# Reading a nanobody interface with a GOLD domain-containing protein

The target is a GOLD domain-containing protein from Rhabditomorpha, or possibly one domain of it: MNKSIEGHSLTKTATAGKLVWSYTTSGDVDFEIVRRDAGKEMAIWPKITVTSLKLPEYGNKMVTPGEYILKFTNPTNTWFPAKVNCAAEVFNV

The starting binder is a 113-residue nanobody: DVQLVESGGGLVQPGGSLRLSCAASESNFHLEVMAWYRQGPGEQRELVAVISPRGRTEYADSVKGRFTISRDNAKNMVYLLMSNLRPEDTAVYYCNRLGATPWGQGTQVTVSS

The site is a patch of target strands bearing Lys18, Val20, Trp21, Ser22, Tyr58, Asn60, Ala87, Glu89 and Phe91, edged by a loop containing Lys54, Leu55 and Pro56. The nanobody meets it with all three CDR loops and part of its framework. Numbering runs sequentially along each chain rather than by an antibody scheme.

All structures and binding outcomes here are computer predictions, not measurements. Each variant mutates the parent sequence, the best design so far, and is compared with it.

## Variant 1

Problem: Is predicted binding weaker or stronger with L31Y/L98Y?

Solution: Weaker. In the parent, CDR1 Leu31 only grazes the target loop, while CDR3 Leu98 rests against target Val20, Trp21 and Glu89. The variant has no reliable pose. Tyrosine may be too bulky at 98, but either mutation could be responsible.

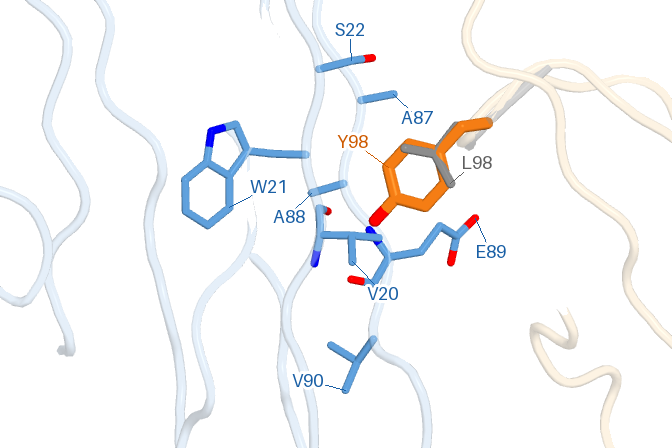
L98Y overlaid on the parent's pose near target Val20, Trp21 and Glu89, with the old side chain gray, the new one orange and target residues blue. Here and below, any dashes link polar atoms that lie close in one sampled model; the text follows the consensus of the predictions, so the two can differ.

## Variant 2

Problem: Is Y59E/G99E predicted to be beneficial, detrimental or neutral?

Solution: Detrimental. CDR2 Tyr59 only brushes target Phe91, whereas the backbone of CDR3 Gly99 hydrogen-bonds to target Glu89. No dependable pose emerges. A glutamate at 99 could crowd or repel Glu89, though the pairing leaves the cause open.

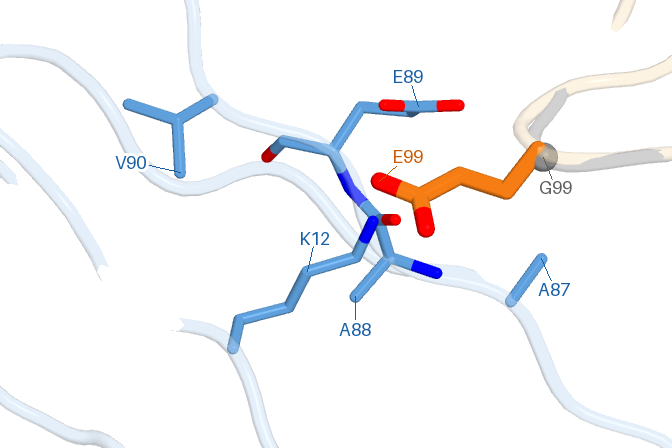
G99E overlaid on the parent's pose near target Lys12, Ala87 and Glu89.

## Variant 3

Problem: What is the computed verdict on G99N?

Solution: Strongly detrimental. Replacing the glycine whose backbone bonds to target Glu89 leaves the binding mode uncertain. Asparagine is uncharged and modest in size, so the position may lack room for a side chain or need a backbone shape that glycine adopts most easily.

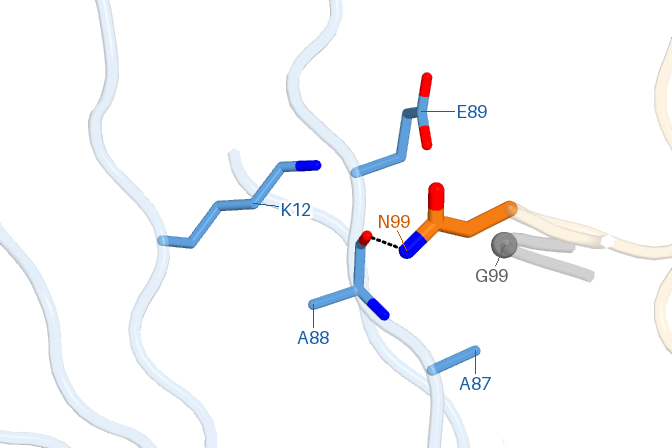
G99N with target Lys12, Ala87, Ala88 and Glu89.

## Variant 4

Problem: What is the predicted effect of G99Y on binding?

Solution: Negative. Tyrosine offers a ring for packing and a hydroxyl for hydrogen bonding, yet no clear pose replaces the parent's. A large side chain plausibly obstructs the backbone's approach to target Glu89.

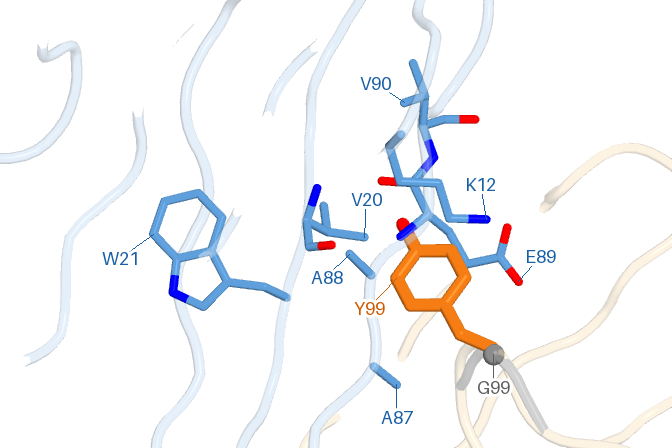
G99Y overlaid on the parent's pose near target Val20, Trp21 and Glu89.

## Variant 5

Problem: Does L31V/Y59F make modelled binding weaker or stronger?

Solution: Neither, so the parent stays. Binder Val31 settles against target Leu55, which Leu31 only grazed. Binder Phe59 skims target Phe91 just as tyrosine did. Both positions appear peripheral enough to accept conservative changes.

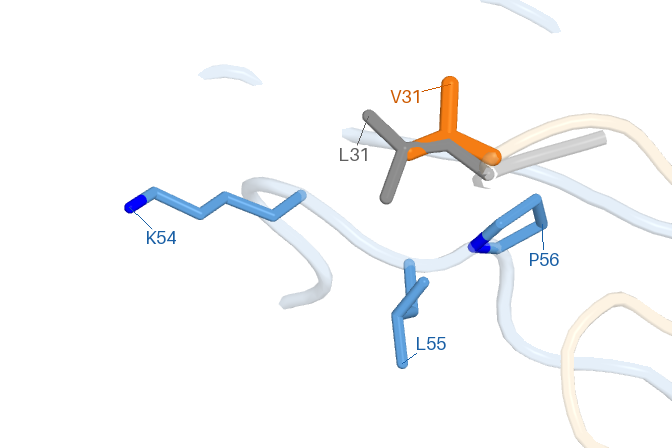
L31V beside target Lys54, Leu55 and Pro56.

## Variant 6

Problem: Which label fits the prediction for G99L: beneficial, detrimental or neutral?

Solution: Detrimental. Leucine in place of the glycine beside target Glu89 also gives no trustworthy pose. Polar, aromatic and aliphatic replacements all fare poorly, suggesting that glycine's small size or backbone freedom is what matters.

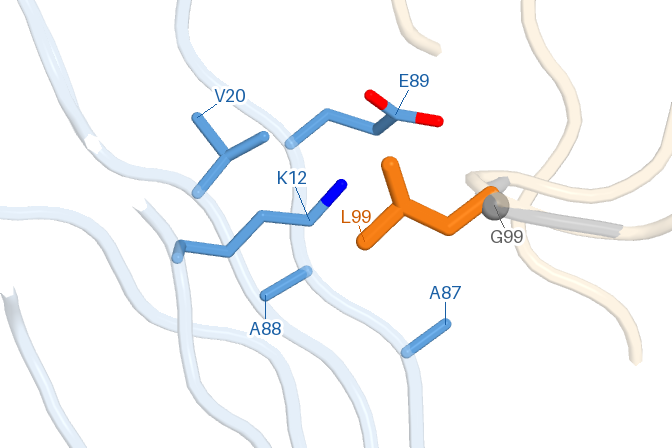
G99L overlaid on the parent's pose near target Val20, Ala87 and Glu89.

## Variant 7

Problem: What is the predicted verdict on Y59H/G99N?

Solution: Strongly detrimental. The binder trades a faint contact with target Phe91 at 59, and its glycine beside target Glu89, for an unresolved pose. G99N alone produces a similarly large drop, so this says little about histidine at 59.

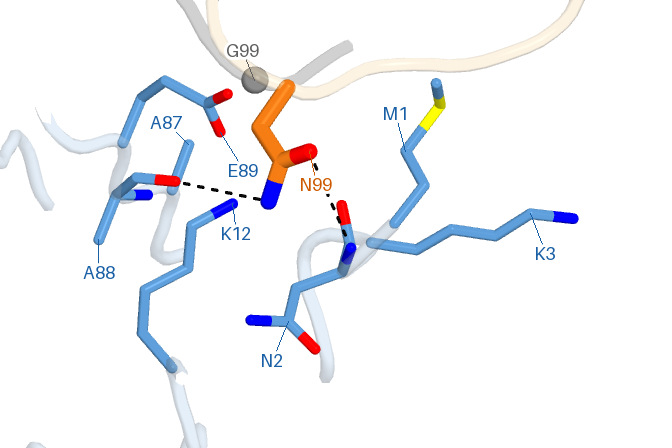
G99N near target Lys12, Ala87 and Glu89.

## Variant 8

Problem: What effect is V50E expected to have on binding?

Solution: Strongly negative. CDR2 Val50 nestles against the rings of target Tyr58 and Phe91, and with glutamate the complex has no reliable arrangement. Burying a carboxylate here would probably strip away its water without supplying a compensating charge.

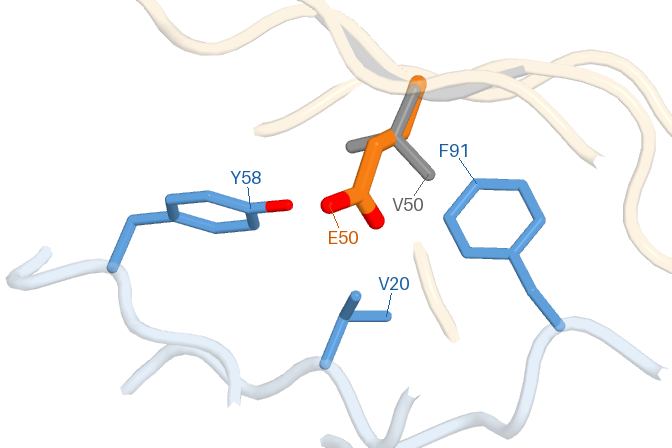
V50E overlaid on the parent's pose near target Val20, Tyr58 and Phe91.

## Variant 9

Problem: Is the binder with R56N predicted to be weaker or stronger?

Solution: Neither, and the parent stays. CDR2 Arg56 lies against target Tyr58, while the shorter asparagine makes no lasting contact. Binder Glu58 also loses its packing with Tyr58 and its hydrogen bond to target Asn60, and the Gly99 backbone bond to target Glu89 disappears. The contacts do not explain why these losses cost so little.

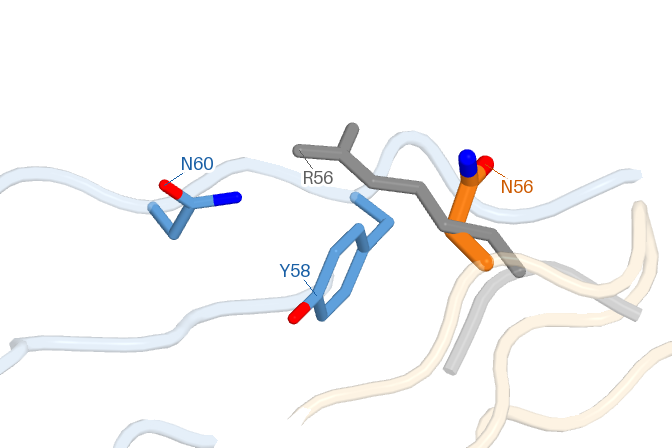
R56N beside target Tyr58 and Asn60.

## Variant 10

Problem: Would you label the modelled effect of R54H/L98A beneficial, detrimental or neutral?

Solution: Detrimental. CDR2 Arg54 leans on target Leu55, and binder Leu98 covers target Val20, Trp21 and Glu89. Both replacements are shorter and may leave gaps. With the pose uncertain, their contributions cannot be separated.

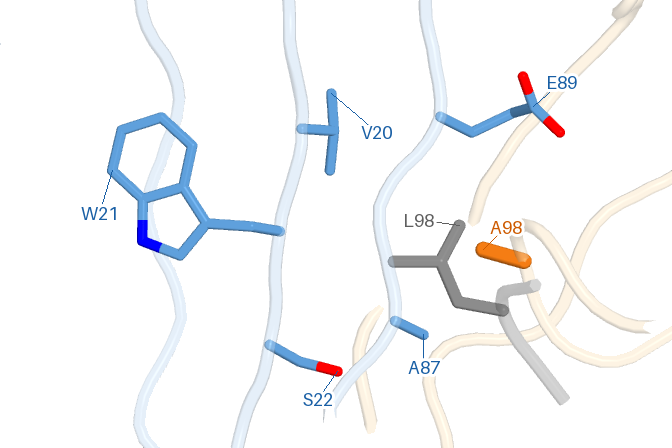
L98A near target Val20, Trp21 and Glu89.

## Variant 11

Problem: What verdict does the prediction give L31V/E58K?

Solution: Detrimental. CDR2 Glu58 forms a salt bridge with target Lys18, hydrogen-bonds to Asn60 and lies against Tyr58 and Phe91. The variant has no settled pose. Since L31V is tolerated in variant 5, the likelier cause is the charge reversal, which would set one lysine against another.

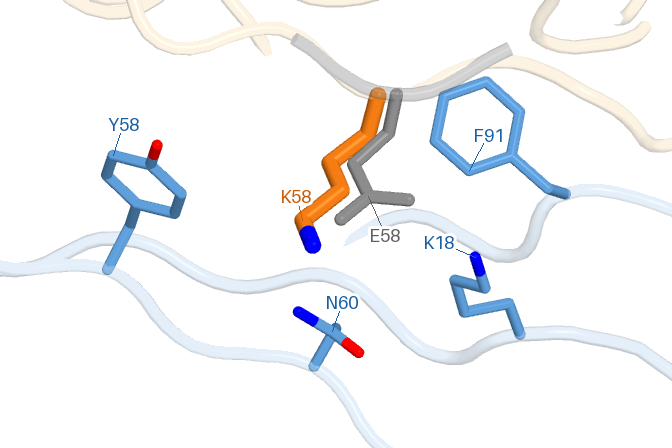
E58K near target Lys18, Tyr58, Asn60 and Phe91.

## Variant 12

Problem: What is the computed effect of V50I/L98R on binding?

Solution: Negative. Isoleucine adds bulk where binder Val50 meets target Tyr58 and Phe91. Arginine at 98 could in principle pair with target Glu89, but it also brings charge to the nonpolar Val20 that leucine covers. No convincing pose results, and either change may be at fault.

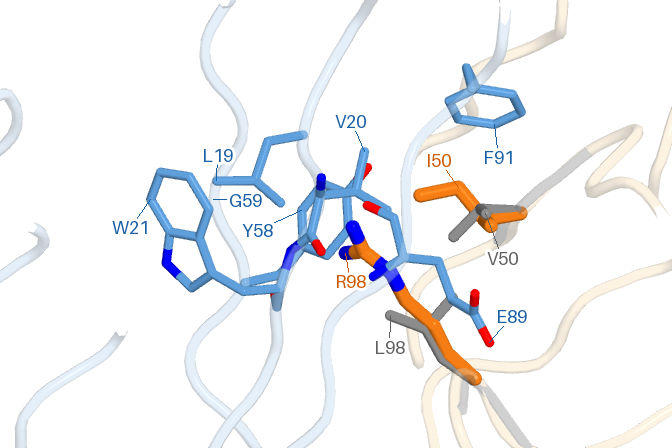
V50I/L98R overlaid on the parent's pose near target Val20, Trp21, Tyr58, Glu89 and Phe91.

## Variant 13

Problem: Is predicted binding weaker or stronger with E58D/Y59L?

Solution: Much stronger, and this becomes the parent sequence. Binder Asp58 keeps the salt bridge to target Lys18, the hydrogen bond to Asn60 and the packing against Tyr58 and Phe91, and it adds a hydrogen bond to Tyr58. Binder Leu59, like tyrosine, only brushes Phe91. The shorter acid may position its carboxylate better, although the gain belongs to the pair.

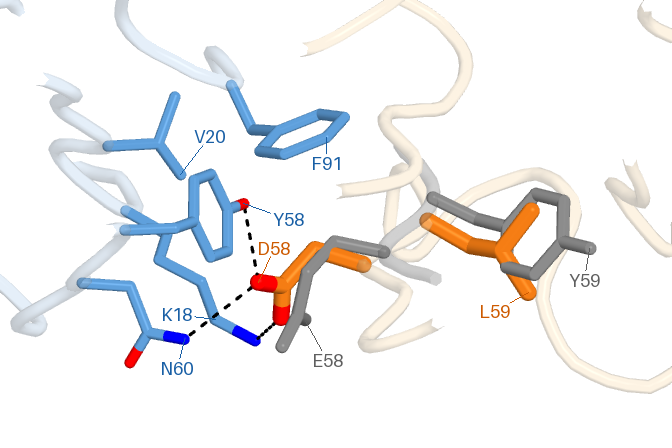
E58D/Y59L with target Lys18, Tyr58, Asn60 and Phe91.

## Variant 14

Problem: Is V50F/L98G expected to be beneficial, detrimental or neutral?

Solution: Strongly detrimental. Binder Phe50 reaches beyond target Tyr58 and Phe91 to Val20, Trp21 and Ser22, while Gly98 gives up leucine's packing and scarcely meets Glu89. The pose shifts: binder Val33 leaves target Pro56 and Tyr58 and picks up Ala87, and binder Ser52 loses Tyr58. New contacts, including binder Leu47 with target Glu89, apparently cannot replace the original fit.

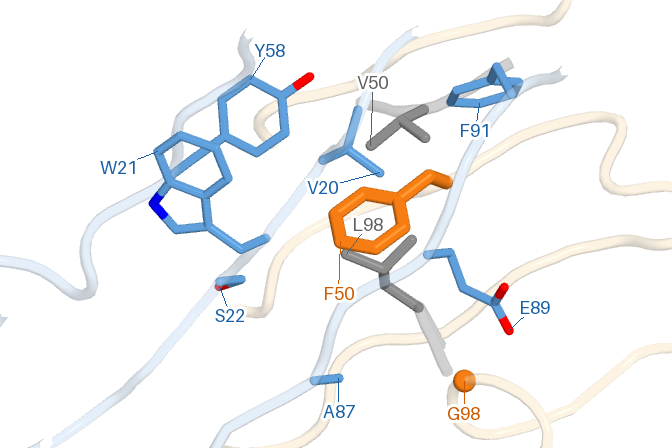
V50F/L98G among target Val20, Trp21, Ser22, Tyr58, Glu89 and Phe91.

## Variant 15

Problem: What is the modelled verdict on L59K/L98Y?

Solution: Strongly detrimental. Binder Leu59 hardly engages target Phe91, but Leu98 sits firmly on the patch around target Val20. No reliable pose is found. L98Y also appears in variant 1, which casts suspicion on the larger ring, though the added positive charge at 59 may contribute.

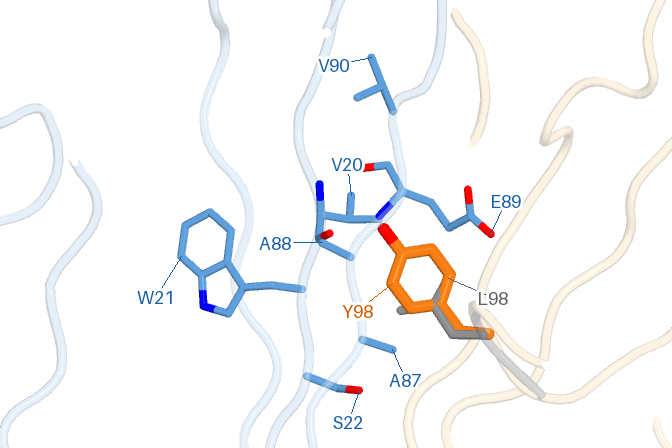
L98Y overlaid on the parent's pose near target Val20, Trp21 and Glu89.

## Variant 16

Problem: What is the predicted effect of S52V on binding?

Solution: Positive, and S52V joins E58D/Y59L in the parent sequence. CDR2 Ser52 already touches target Tyr58, and valine keeps that contact with a nonpolar surface that probably suits the ring better. The gain comes even though binder Arg56 loses a hydrogen bond to the Tyr58 backbone and binder Leu98 loses touch with target Trp21.

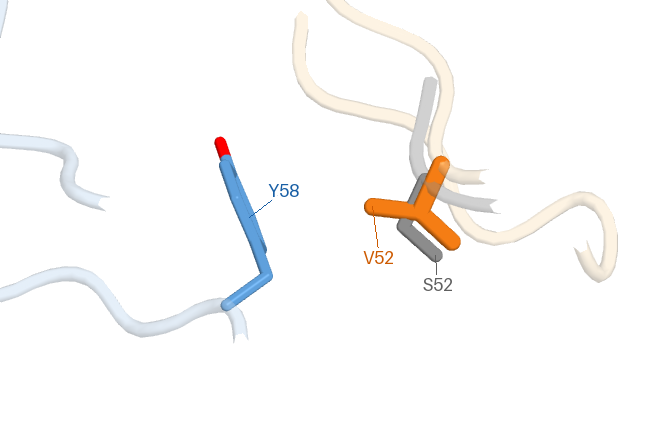
S52V beside target Tyr58.

## Variant 17

Problem: Does L59A make computed binding weaker or stronger?

Solution: Neither, so Leu59 stays. Both side chains only skim target Lys18 and Phe91, and binder Val33 loses its contact with target Tyr58 at no evident cost. Leucine's bulk seems unnecessary, which fits a larger role for Asp58 in variant 13 without proving it.

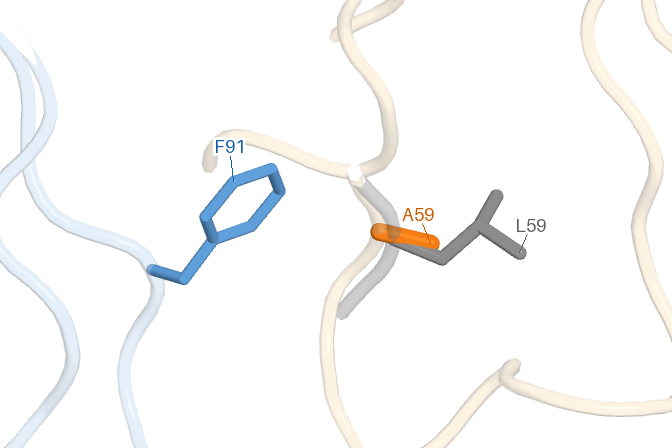
L59A beside target Phe91.

## Variant 18

Problem: Which label does the prediction give V33R: beneficial, detrimental or neutral?

Solution: Strongly detrimental. CDR1 Val33 tucks against target Ser22, Pro56 and Tyr58, and with arginine the pose becomes uncertain. A long, charged side chain probably cannot fit this compact, uncharged spot.

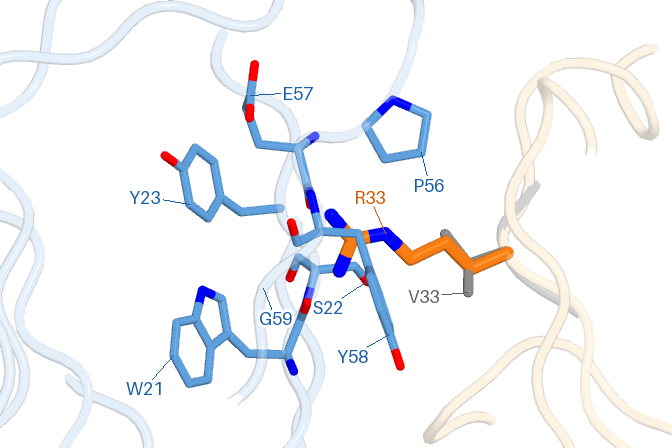
V33R overlaid on the parent's pose near target Ser22, Pro56 and Tyr58.

## Variant 19

Problem: What is the computed verdict on V50L/L98V?

Solution: Strongly detrimental. Binder Leu50 keeps target Tyr58 and Phe91 and adds Val20, but Val98 loses leucine's hold on Val20 and only grazes Ala87 and Glu89. Binder Val33 also loses target Ser22 and Tyr58. The swap preserves overall composition, so the placement of nonpolar bulk appears to matter, though neither mutation is isolated.

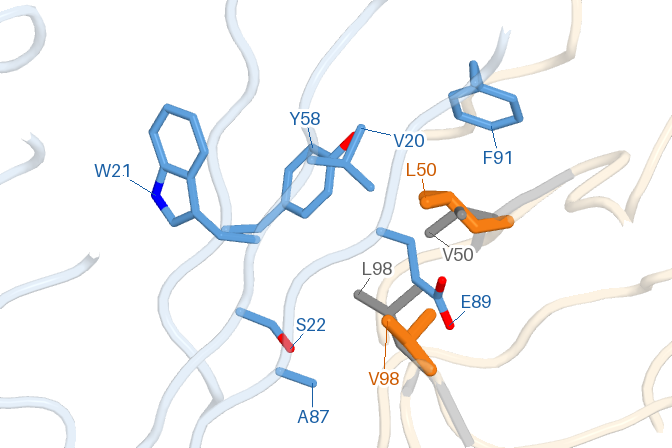
V50L/L98V among target Val20, Tyr58, Ala87, Glu89 and Phe91.

## What this target wants from a binder

The best design carries S52V/E58D/Y59L and is predicted to bind far better than the start, with a confidently modelled interface: DVQLVESGGGLVQPGGSLRLSCAASESNFHLEVMAWYRQGPGEQRELVAVIVPRGRTDLADSVKGRFTISRDNAKNMVYLLMSNLRPEDTAVYYCNRLGATPWGQGTQVTVSS

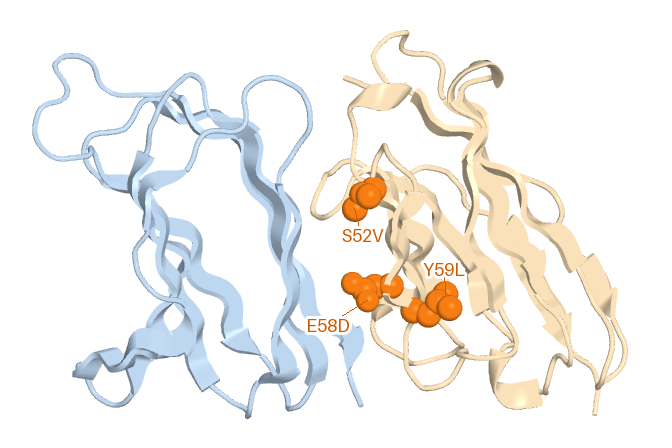
The final complex, with the target pale blue, the binder pale orange and the side chains that differ from the start as orange spheres.

The predictions favor compact nonpolar side chains around target Tyr58: binder Val33, Val50 and Val52, with Val50 also meeting Phe91. Next to them, they favor a short acid at binder position 58, where aspartate pairs with target Lys18 and hydrogen-bonds to Tyr58 and Asn60.

In CDR3, they favor leucine at 98, covering target Val20, Ala87 and Glu89, and glycine at 99, with its backbone bonded to Glu89. Every replacement of Leu98 fares worse, though always alongside another mutation.

The remaining support comes from contacts largely untested here. Framework Tyr37 hydrogen-bonds to target Glu89, framework Leu47 and Ala60 rest on target Phe91, and binder Pro53 and Arg54 meet the loop at target Leu55. Framework Lys64 lies near target Lys18, a possible source of repulsion. Binder positions 31, 56 and 59 accept some substitutions with little predicted change.

The predictions argue against arginine at binder position 33, glutamate at 50, a positive charge at 58, replacing Gly99, and shifting bulk from 98 to 50.